Designing a nanobody against an IS200-like transposase domain

The surface this nanobody covers spans helices, strands and loops, with a hydrophobic patch and charged side chains of both signs. It belongs to a transposase IS200-like domain-containing protein from the Parcubacteria group.

The target sequence is MELYHLLNRGVDKRKIVVDDHDRVRFIHDLFAFNDATLSLNFEQPERQLEQRHIHKRLVDIHAFCLMGNHYHLLVSEVMEGGISRFMQKLNMGYSKYFNERHKRIGTLWQGKYKKIQIMRDAHFLYIPYYIHLNPLDFTMPEWRDGKVKNALRALKALRAYRWSSHLDYMGEKNFPSVTRRDFLSDMFQTRGAYEREIVNIIGAPSLAGPSDSLE

The starting nanobody is DVQLVESGGGLVQAGGSLRVSCAASGRTLSRRTVGWFRQAPGKEREFVAAIDSIGGSTYYADSVKGRFTISRDSAKNTVYLQMNSLKPEDTAVYYCAAVDWFLSQDGSDEDDYDYWGQGTQVTVSS

Every structure here is a model, and every verdict on binding is a prediction drawn from modelling rather than a measurement. Residues are numbered sequentially along each chain, without an antibody scheme. All mutations are in the binder, and each design is made from the best so far, which we call the template.

At the start, the binder's CDR1 loop gathers around target Asp145, CDR2 meets target Arg120, Ala122 and Tyr126, and CDR3 sets aromatic rings against target residues including Ile116, Ile127 and Tyr130.

1. Can you tell whether Thr28→Asn/Ile54→Val damages the interface? No, binding is predicted to hold. In CDR1, Asn28 keeps threonine's backbone hydrogen bond and packing with target Asp145, and trades the side-chain bond for one to the backbone of target Pro205. In CDR2, the smaller Val54 still rests against target Ala122 and Tyr126 but loses a backbone hydrogen bond to Arg120. These modest exchanges seem to balance, and the template stays.

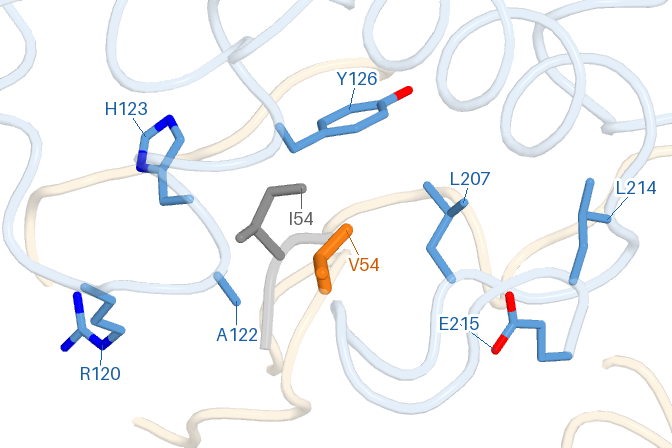
Ile54→Val near target Arg120, Ala122 and Tyr126, with the old side chain gray, the new one orange and target residues blue. Throughout, dashed lines are the polar contacts of just the one model drawn; only those that persist from model to model count as bonds in the text.

2. How does Arg31→Tyr/Trp101→His compare with the template? It is predicted to fall far short. Arg31 in CDR1 hydrogen-bonds to the backbone of target Ile201, and Trp101 in CDR3 lies against target Leu7, Arg9, Ile116 and Tyr130. The mutant cannot be placed reliably on the target. Losing either the charge or the broad ring could be responsible, and neither mutation is kept.

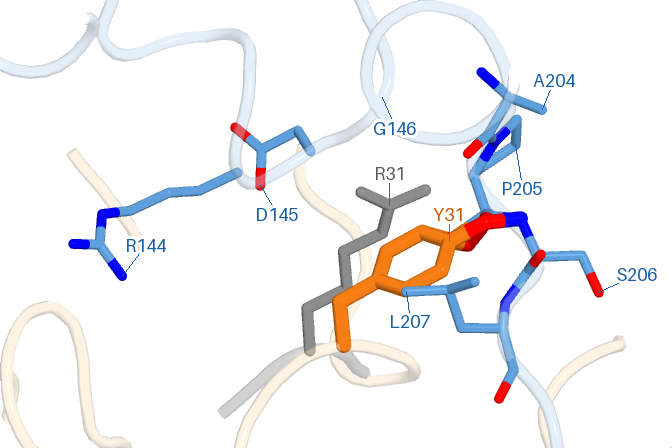
Arg31→Tyr near target Asp145, Pro205 and Leu207.

3. Is Thr28→Arg/Asp112→Gln bad news for binding? No, it is good news: predicted binding rises. Arg28 keeps the backbone hydrogen bond to target Asp145, also bonds to that residue's backbone, and extends along target Lys147 and Pro205, despite the lysine's like charge. In CDR3, Gln112 gives up the salt bridge to target Lys114. Elsewhere, binder Tyr59 gains contact with target Arg120, and binder Asp114 loses its bridge to target Arg9. Arginine's reach plausibly outweighs the losses, though this pair alone cannot assign credit. This design becomes the template.

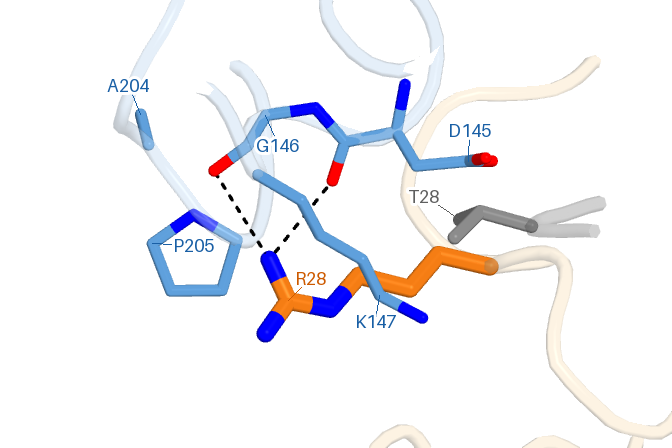
Thr28→Arg beside target Asp145, Lys147 and Pro205.

4. Does Arg28→Thr/Asp100→Pro improve affinity? No, predicted affinity drops sharply, and no dependable complex emerges. The design removes both the long Arg28 side chain and the CDR3 carboxylate that pairs with target Arg144. Since the starting nanobody docks with Thr28, suspicion falls mainly on Pro100, which may also distort its loop. We keep the template.

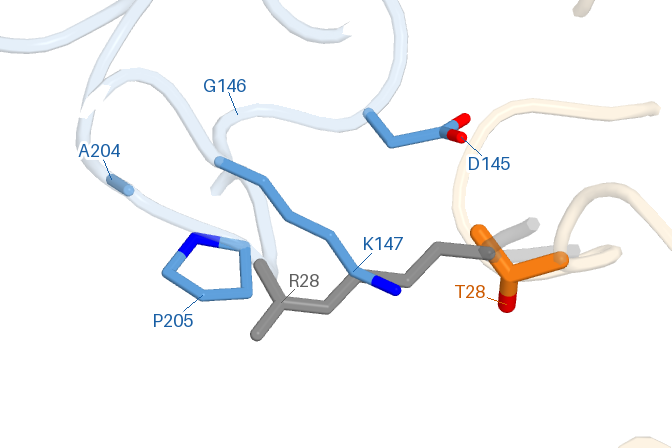
Arg28→Thr beside target Asp145, Lys147 and Pro205.

5. Is Arg28→Pro favourable or unfavourable for binding? Unfavourable, by prediction. Proline still touches target Asp145 but loses arginine's hydrogen bonds to it and the packing against Lys147 and Pro205. Binder Arg31 also loses its bond to the backbone of target Trp143. Proline has neither a backbone NH to donate nor a long side chain, which probably explains the decline, and it is set aside.

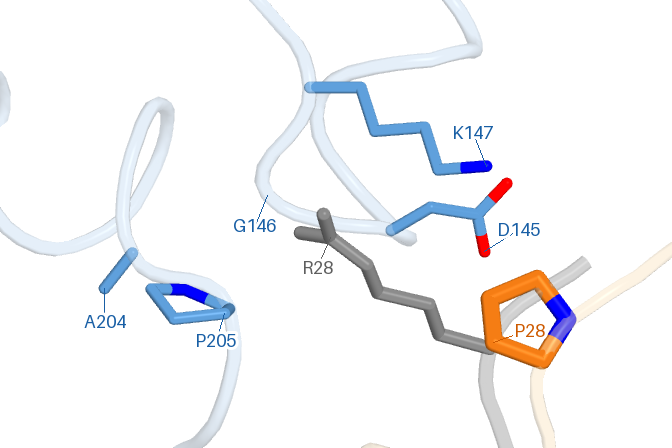
Arg28→Pro with target Asp145, Gly146 and Lys147.

6. Would we regret ordering Arg28→Ile/Arg31→Val? Probably, since computed binding gets far worse. In the template, Arg31 hydrogen-bonds to the backbones of target Trp143, Ile201 and Ala204 while nestling against Asp145, Pro205, Ser206 and Leu207. Branched hydrocarbon side chains cannot reproduce the polar contacts of either arginine, which may be why the model finds no convincing fit. Both mutations are dropped.

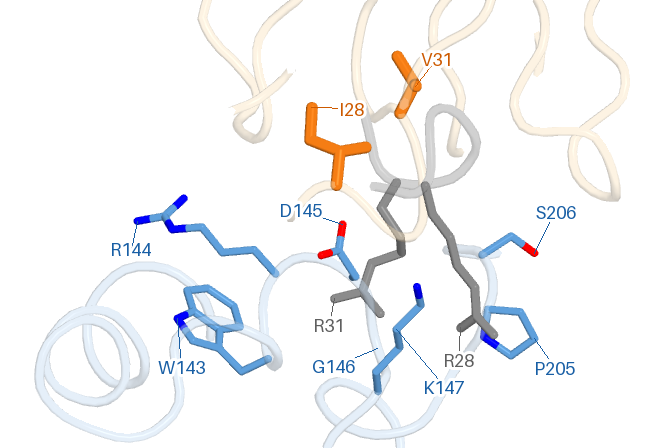
Arg28→Ile/Arg31→Val laid onto the template's pose, near target Trp143, Asp145 and Pro205.

7. Does Arg27→Lys harm the interface? No, modelled binding likely holds. Arg27 in CDR1 forms a salt bridge with target Asp145, which the lysine only grazes. Binder Phe102 shifts from target Tyr126 to Tyr130, and binder Asp52 loses its hydrogen bond to target His123. The bridge looks dispensable, perhaps because binder Arg32 also pairs with Asp145. With nothing gained, Arg27 stays.

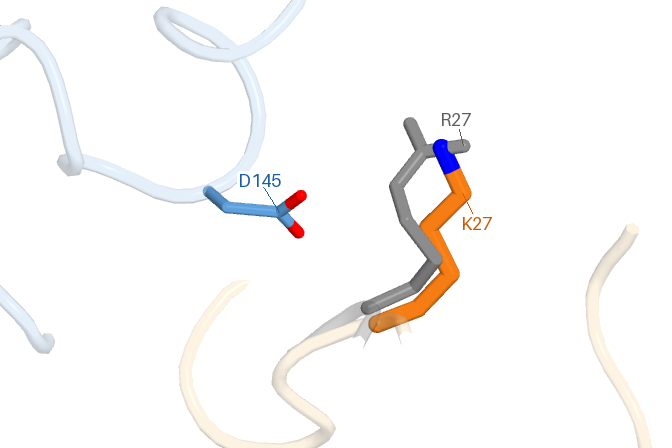
Arg27→Lys next to target Asp145.

8. How does Arg32→Lys/Asp52→Ile measure up to the template? It is expected to underperform. Lys32 keeps its charge but loses the salt bridge to target Asp145. In CDR2, Ile52 forfeits aspartate's bridge to target Arg120 and hydrogen bond to His123. Binder Phe102 and Ser104 also leave target Tyr126 and Ile116, respectively. A new backbone hydrogen bond from binder Asp111 to target Lys114 apparently cannot compensate. Either mutation could be at fault, and the template stands.

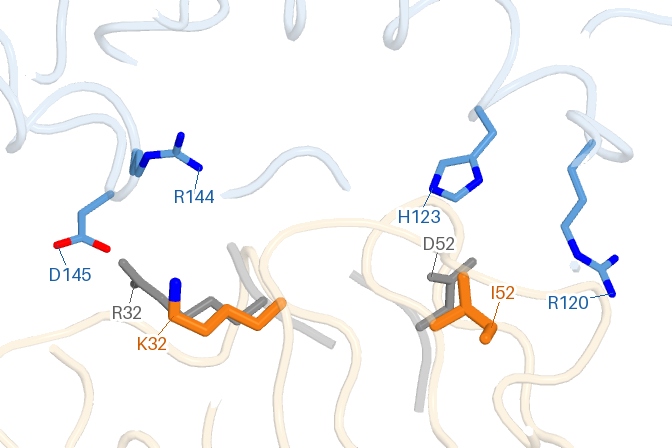
Arg32→Lys/Asp52→Ile with target Arg120, His123 and Asp145.

9. Does Gly26→Arg/Asp52→Gly spell trouble? Yes, predicted binding suffers. Gly26 in CDR1 skims target Asp145 and Lys147, and arginine there merely brushes Lys147. Gly52 loses aspartate's links to target Arg120 and His123. Both designs lacking Asp52 fare worse, suggesting that it matters, although each carries another mutation. We carry neither change forward.

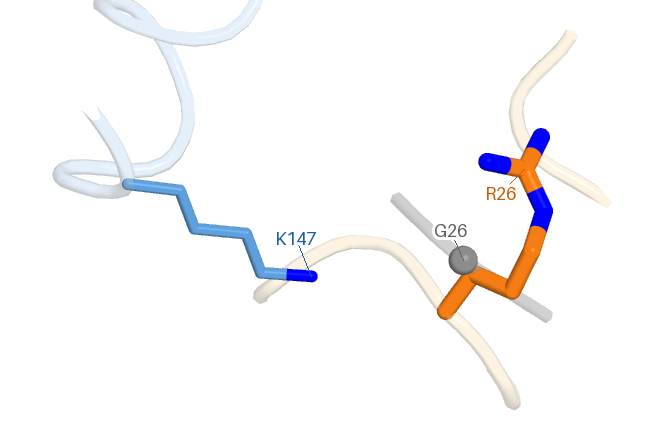
Gly26→Arg near target Lys147.

10. Could you say whether Arg31→Glu raises affinity? No, predicted affinity falls steeply, leaving no trustworthy bound arrangement. Arginine donates hydrogen bonds to the target's backbone carbonyls. Glutamate cannot, and it would bring a negative charge close to target Asp145. This single mutation shows how heavily the modelled complex depends on Arg31, which we retain.

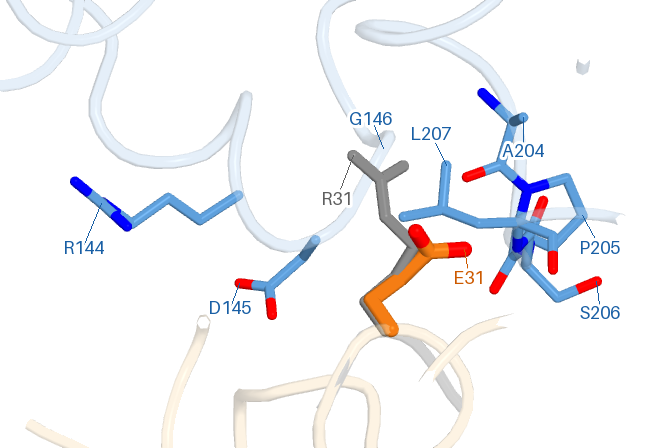
Arg31→Glu laid onto the template's pose, near target Asp145, Ala204 and Pro205.

11. Does Arg31→Tyr on its own work for or against binding? Strongly against, in the prediction, and the binder's position becomes uncertain. Tyrosine offers bulk and a hydroxyl, but its rigid, neutral ring presumably cannot link the backbones of target Trp143, Ile201 and Ala204 as arginine does. Charge repulsion therefore cannot be the whole story at this position. The template is unchanged.

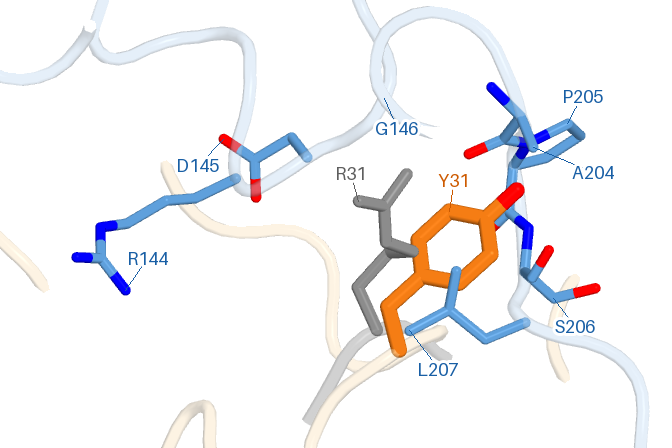
Arg31→Tyr with target Asp145, Ala204 and Ser206.

12. Would we be sorry to have ordered Arg31→Tyr/Ser104→Asn? Probably, as computed binding is much worse, with no settled complex to inspect. In the template, Ser104 in CDR3 leans on target Ile116, while Arg31 grips the target's backbone. Tyr31 alone already causes such a loss, so we learn only that Asn104 does not rescue it. Neither is adopted.

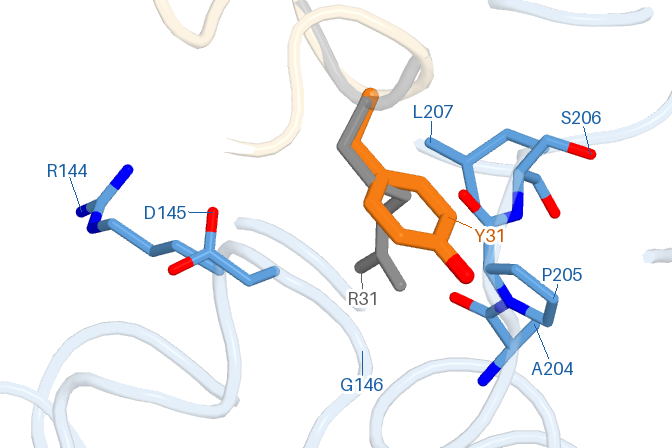
Arg31→Tyr among target Arg144, Asp145 and Leu207.

13. Would you expect Gln112→Asp to damage the interface? No, predicted binding stays about level. Glutamine has no lasting target contact, and restoring aspartate recovers the salt bridge to target Lys114, while binder Tyr59 slips off target Arg120. An extra salt bridge need not bring a net gain. The result also points to Arg28 as the source of the improvement in design 3. The template keeps Gln112.

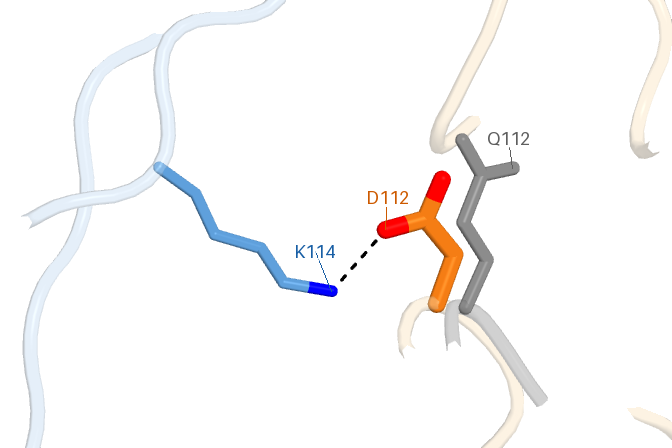
Gln112→Asp beside target Lys114.

14. How does Ser30→Gly fare against the template? It is predicted to do far worse, and the model cannot seat it with confidence. Ser30 in CDR1 hydrogen-bonds to the backbone of target Pro205. Glycine removes the hydroxyl and adds flexibility right beside binder Arg31, so the loop may lose its shape as well as a bond. Ser30 stays.

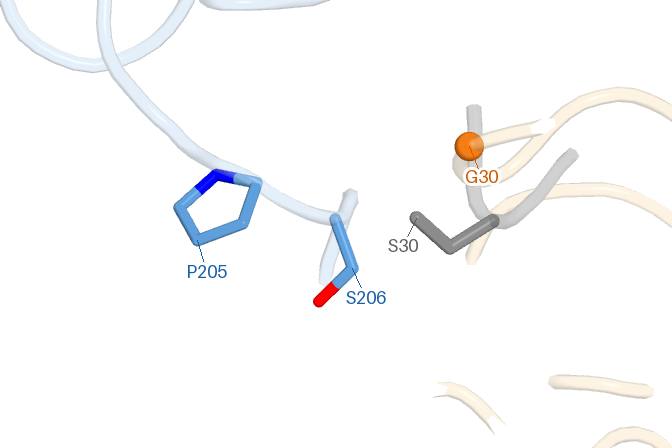
Ser30→Gly laid onto the template's pose, near target Pro205 and Ser206.

15. Is Trp101→Tyr bad news for binding? No, predicted binding rises greatly. In the template, Trp101 packs only against target Tyr130. Tyrosine keeps that contact, adds target His5, Ile116 and Ile127, and hydrogen-bonds to His5, although binder Ser104 loses touch with Ile116. The smaller ring seems to fit this mostly hydrophobic site better while offering a hydroxyl to the histidine. This design becomes the template.

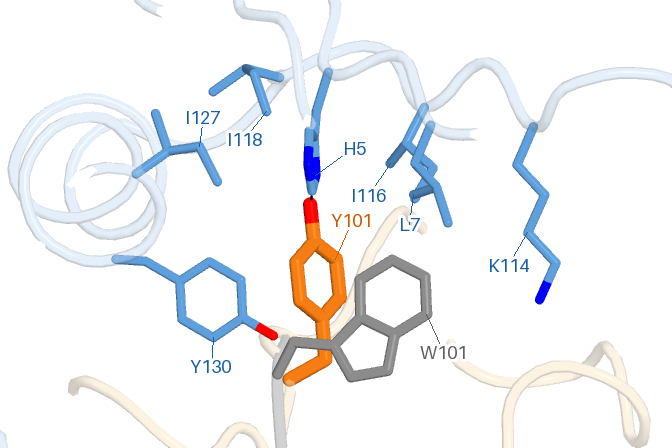
Trp101→Tyr among target His5, Ile116, Ile127 and Tyr130.

16. Does Arg31→Gln/Tyr59→Met strengthen affinity? No, expected affinity drops a long way, and no reliable docking remains. Glutamine can donate hydrogen bonds to the target's backbone, but it is shorter than arginine and uncharged. In CDR2, methionine lacks the ring and hydroxyl with which Tyr59 now packs against and bonds to target Arg120. Earlier designs make Gln31 the likelier culprit, though Met59 is not tested alone. We keep the template.

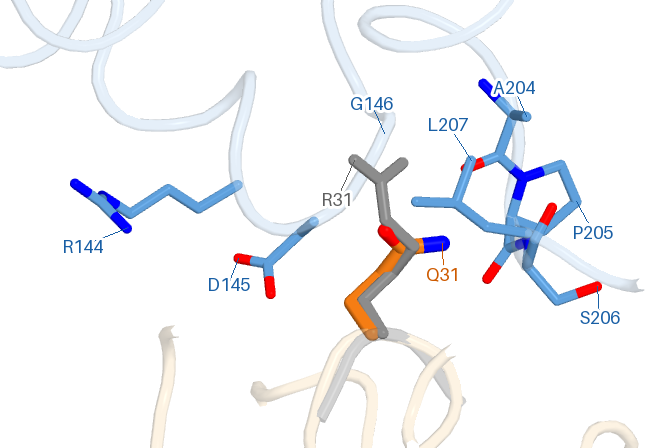
Arg31→Gln laid onto the template's pose, near target Asp145, Pro205 and Leu207.

17. Is Ser53→Asn/Gly55→Gln favourable or unfavourable? Unfavourable, according to the model. In CDR2, position 53 makes only glancing contact with target Leu207 either way. Gly55 shares a backbone-to-backbone hydrogen bond with that leucine, whereas Gln55 rests on target Ala122 instead. Binder Tyr101 also loses its hold on target His5 and Ile127. Glycine may permit a close approach that glutamine disturbs, though Asn53 could contribute. Neither mutation is kept.

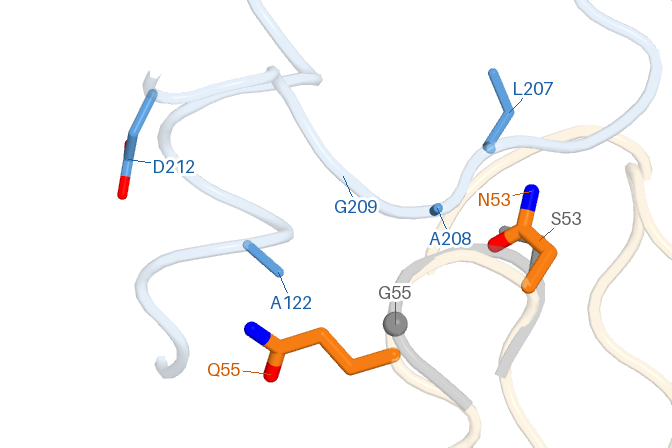
Ser53→Asn/Gly55→Gln near target Ala122, Leu207 and Ala208.

The best overall is design 15, which carries Thr28→Arg/Trp101→Tyr/Asp112→Gln. Its interface is modelled with confidence, and it is predicted to bind far better than the start.

Its sequence is DVQLVESGGGLVQAGGSLRVSCAASGRRLSRRTVGWFRQAPGKEREFVAAIDSIGGSTYYADSVKGRFTISRDSAKNTVYLQMNSLKPEDTAVYYCAAVDYFLSQDGSDEDQYDYWGQGTQVTVSS

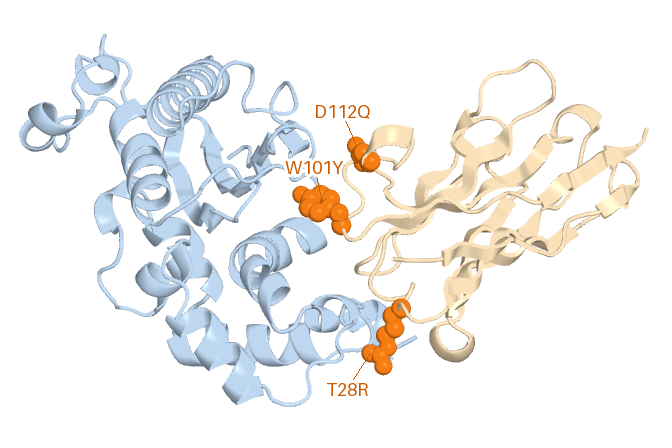
The whole final complex, with the target pale blue, the binder pale orange and the side chains of Arg28, Tyr101 and Gln112 as orange spheres.

What, then, does this target want from a binder? The predictions favour a positively charged CDR1 that surrounds target Asp145 and bonds to the target's backbone nearby. Binder Arg31 is central, Arg28 adds reach, and Ser30 supplies a small hydrogen-bond donor. In CDR3 they favour tyrosine over tryptophan at 101, with neighbouring Phe102 covering target His123, Tyr126, Ile127 and Tyr130. In CDR2, where the evidence comes from paired mutations, they favour keeping Asp52, a branched hydrophobic residue at 54 and Gly55.

Binder position 27 appears to tolerate lysine, and 112 takes aspartate or glutamine, so those salt bridges look optional. The predictions argue against replacing Arg31, or putting proline at 28 or glycine at 30, and, less certainly, against proline at 100 or lysine at 32.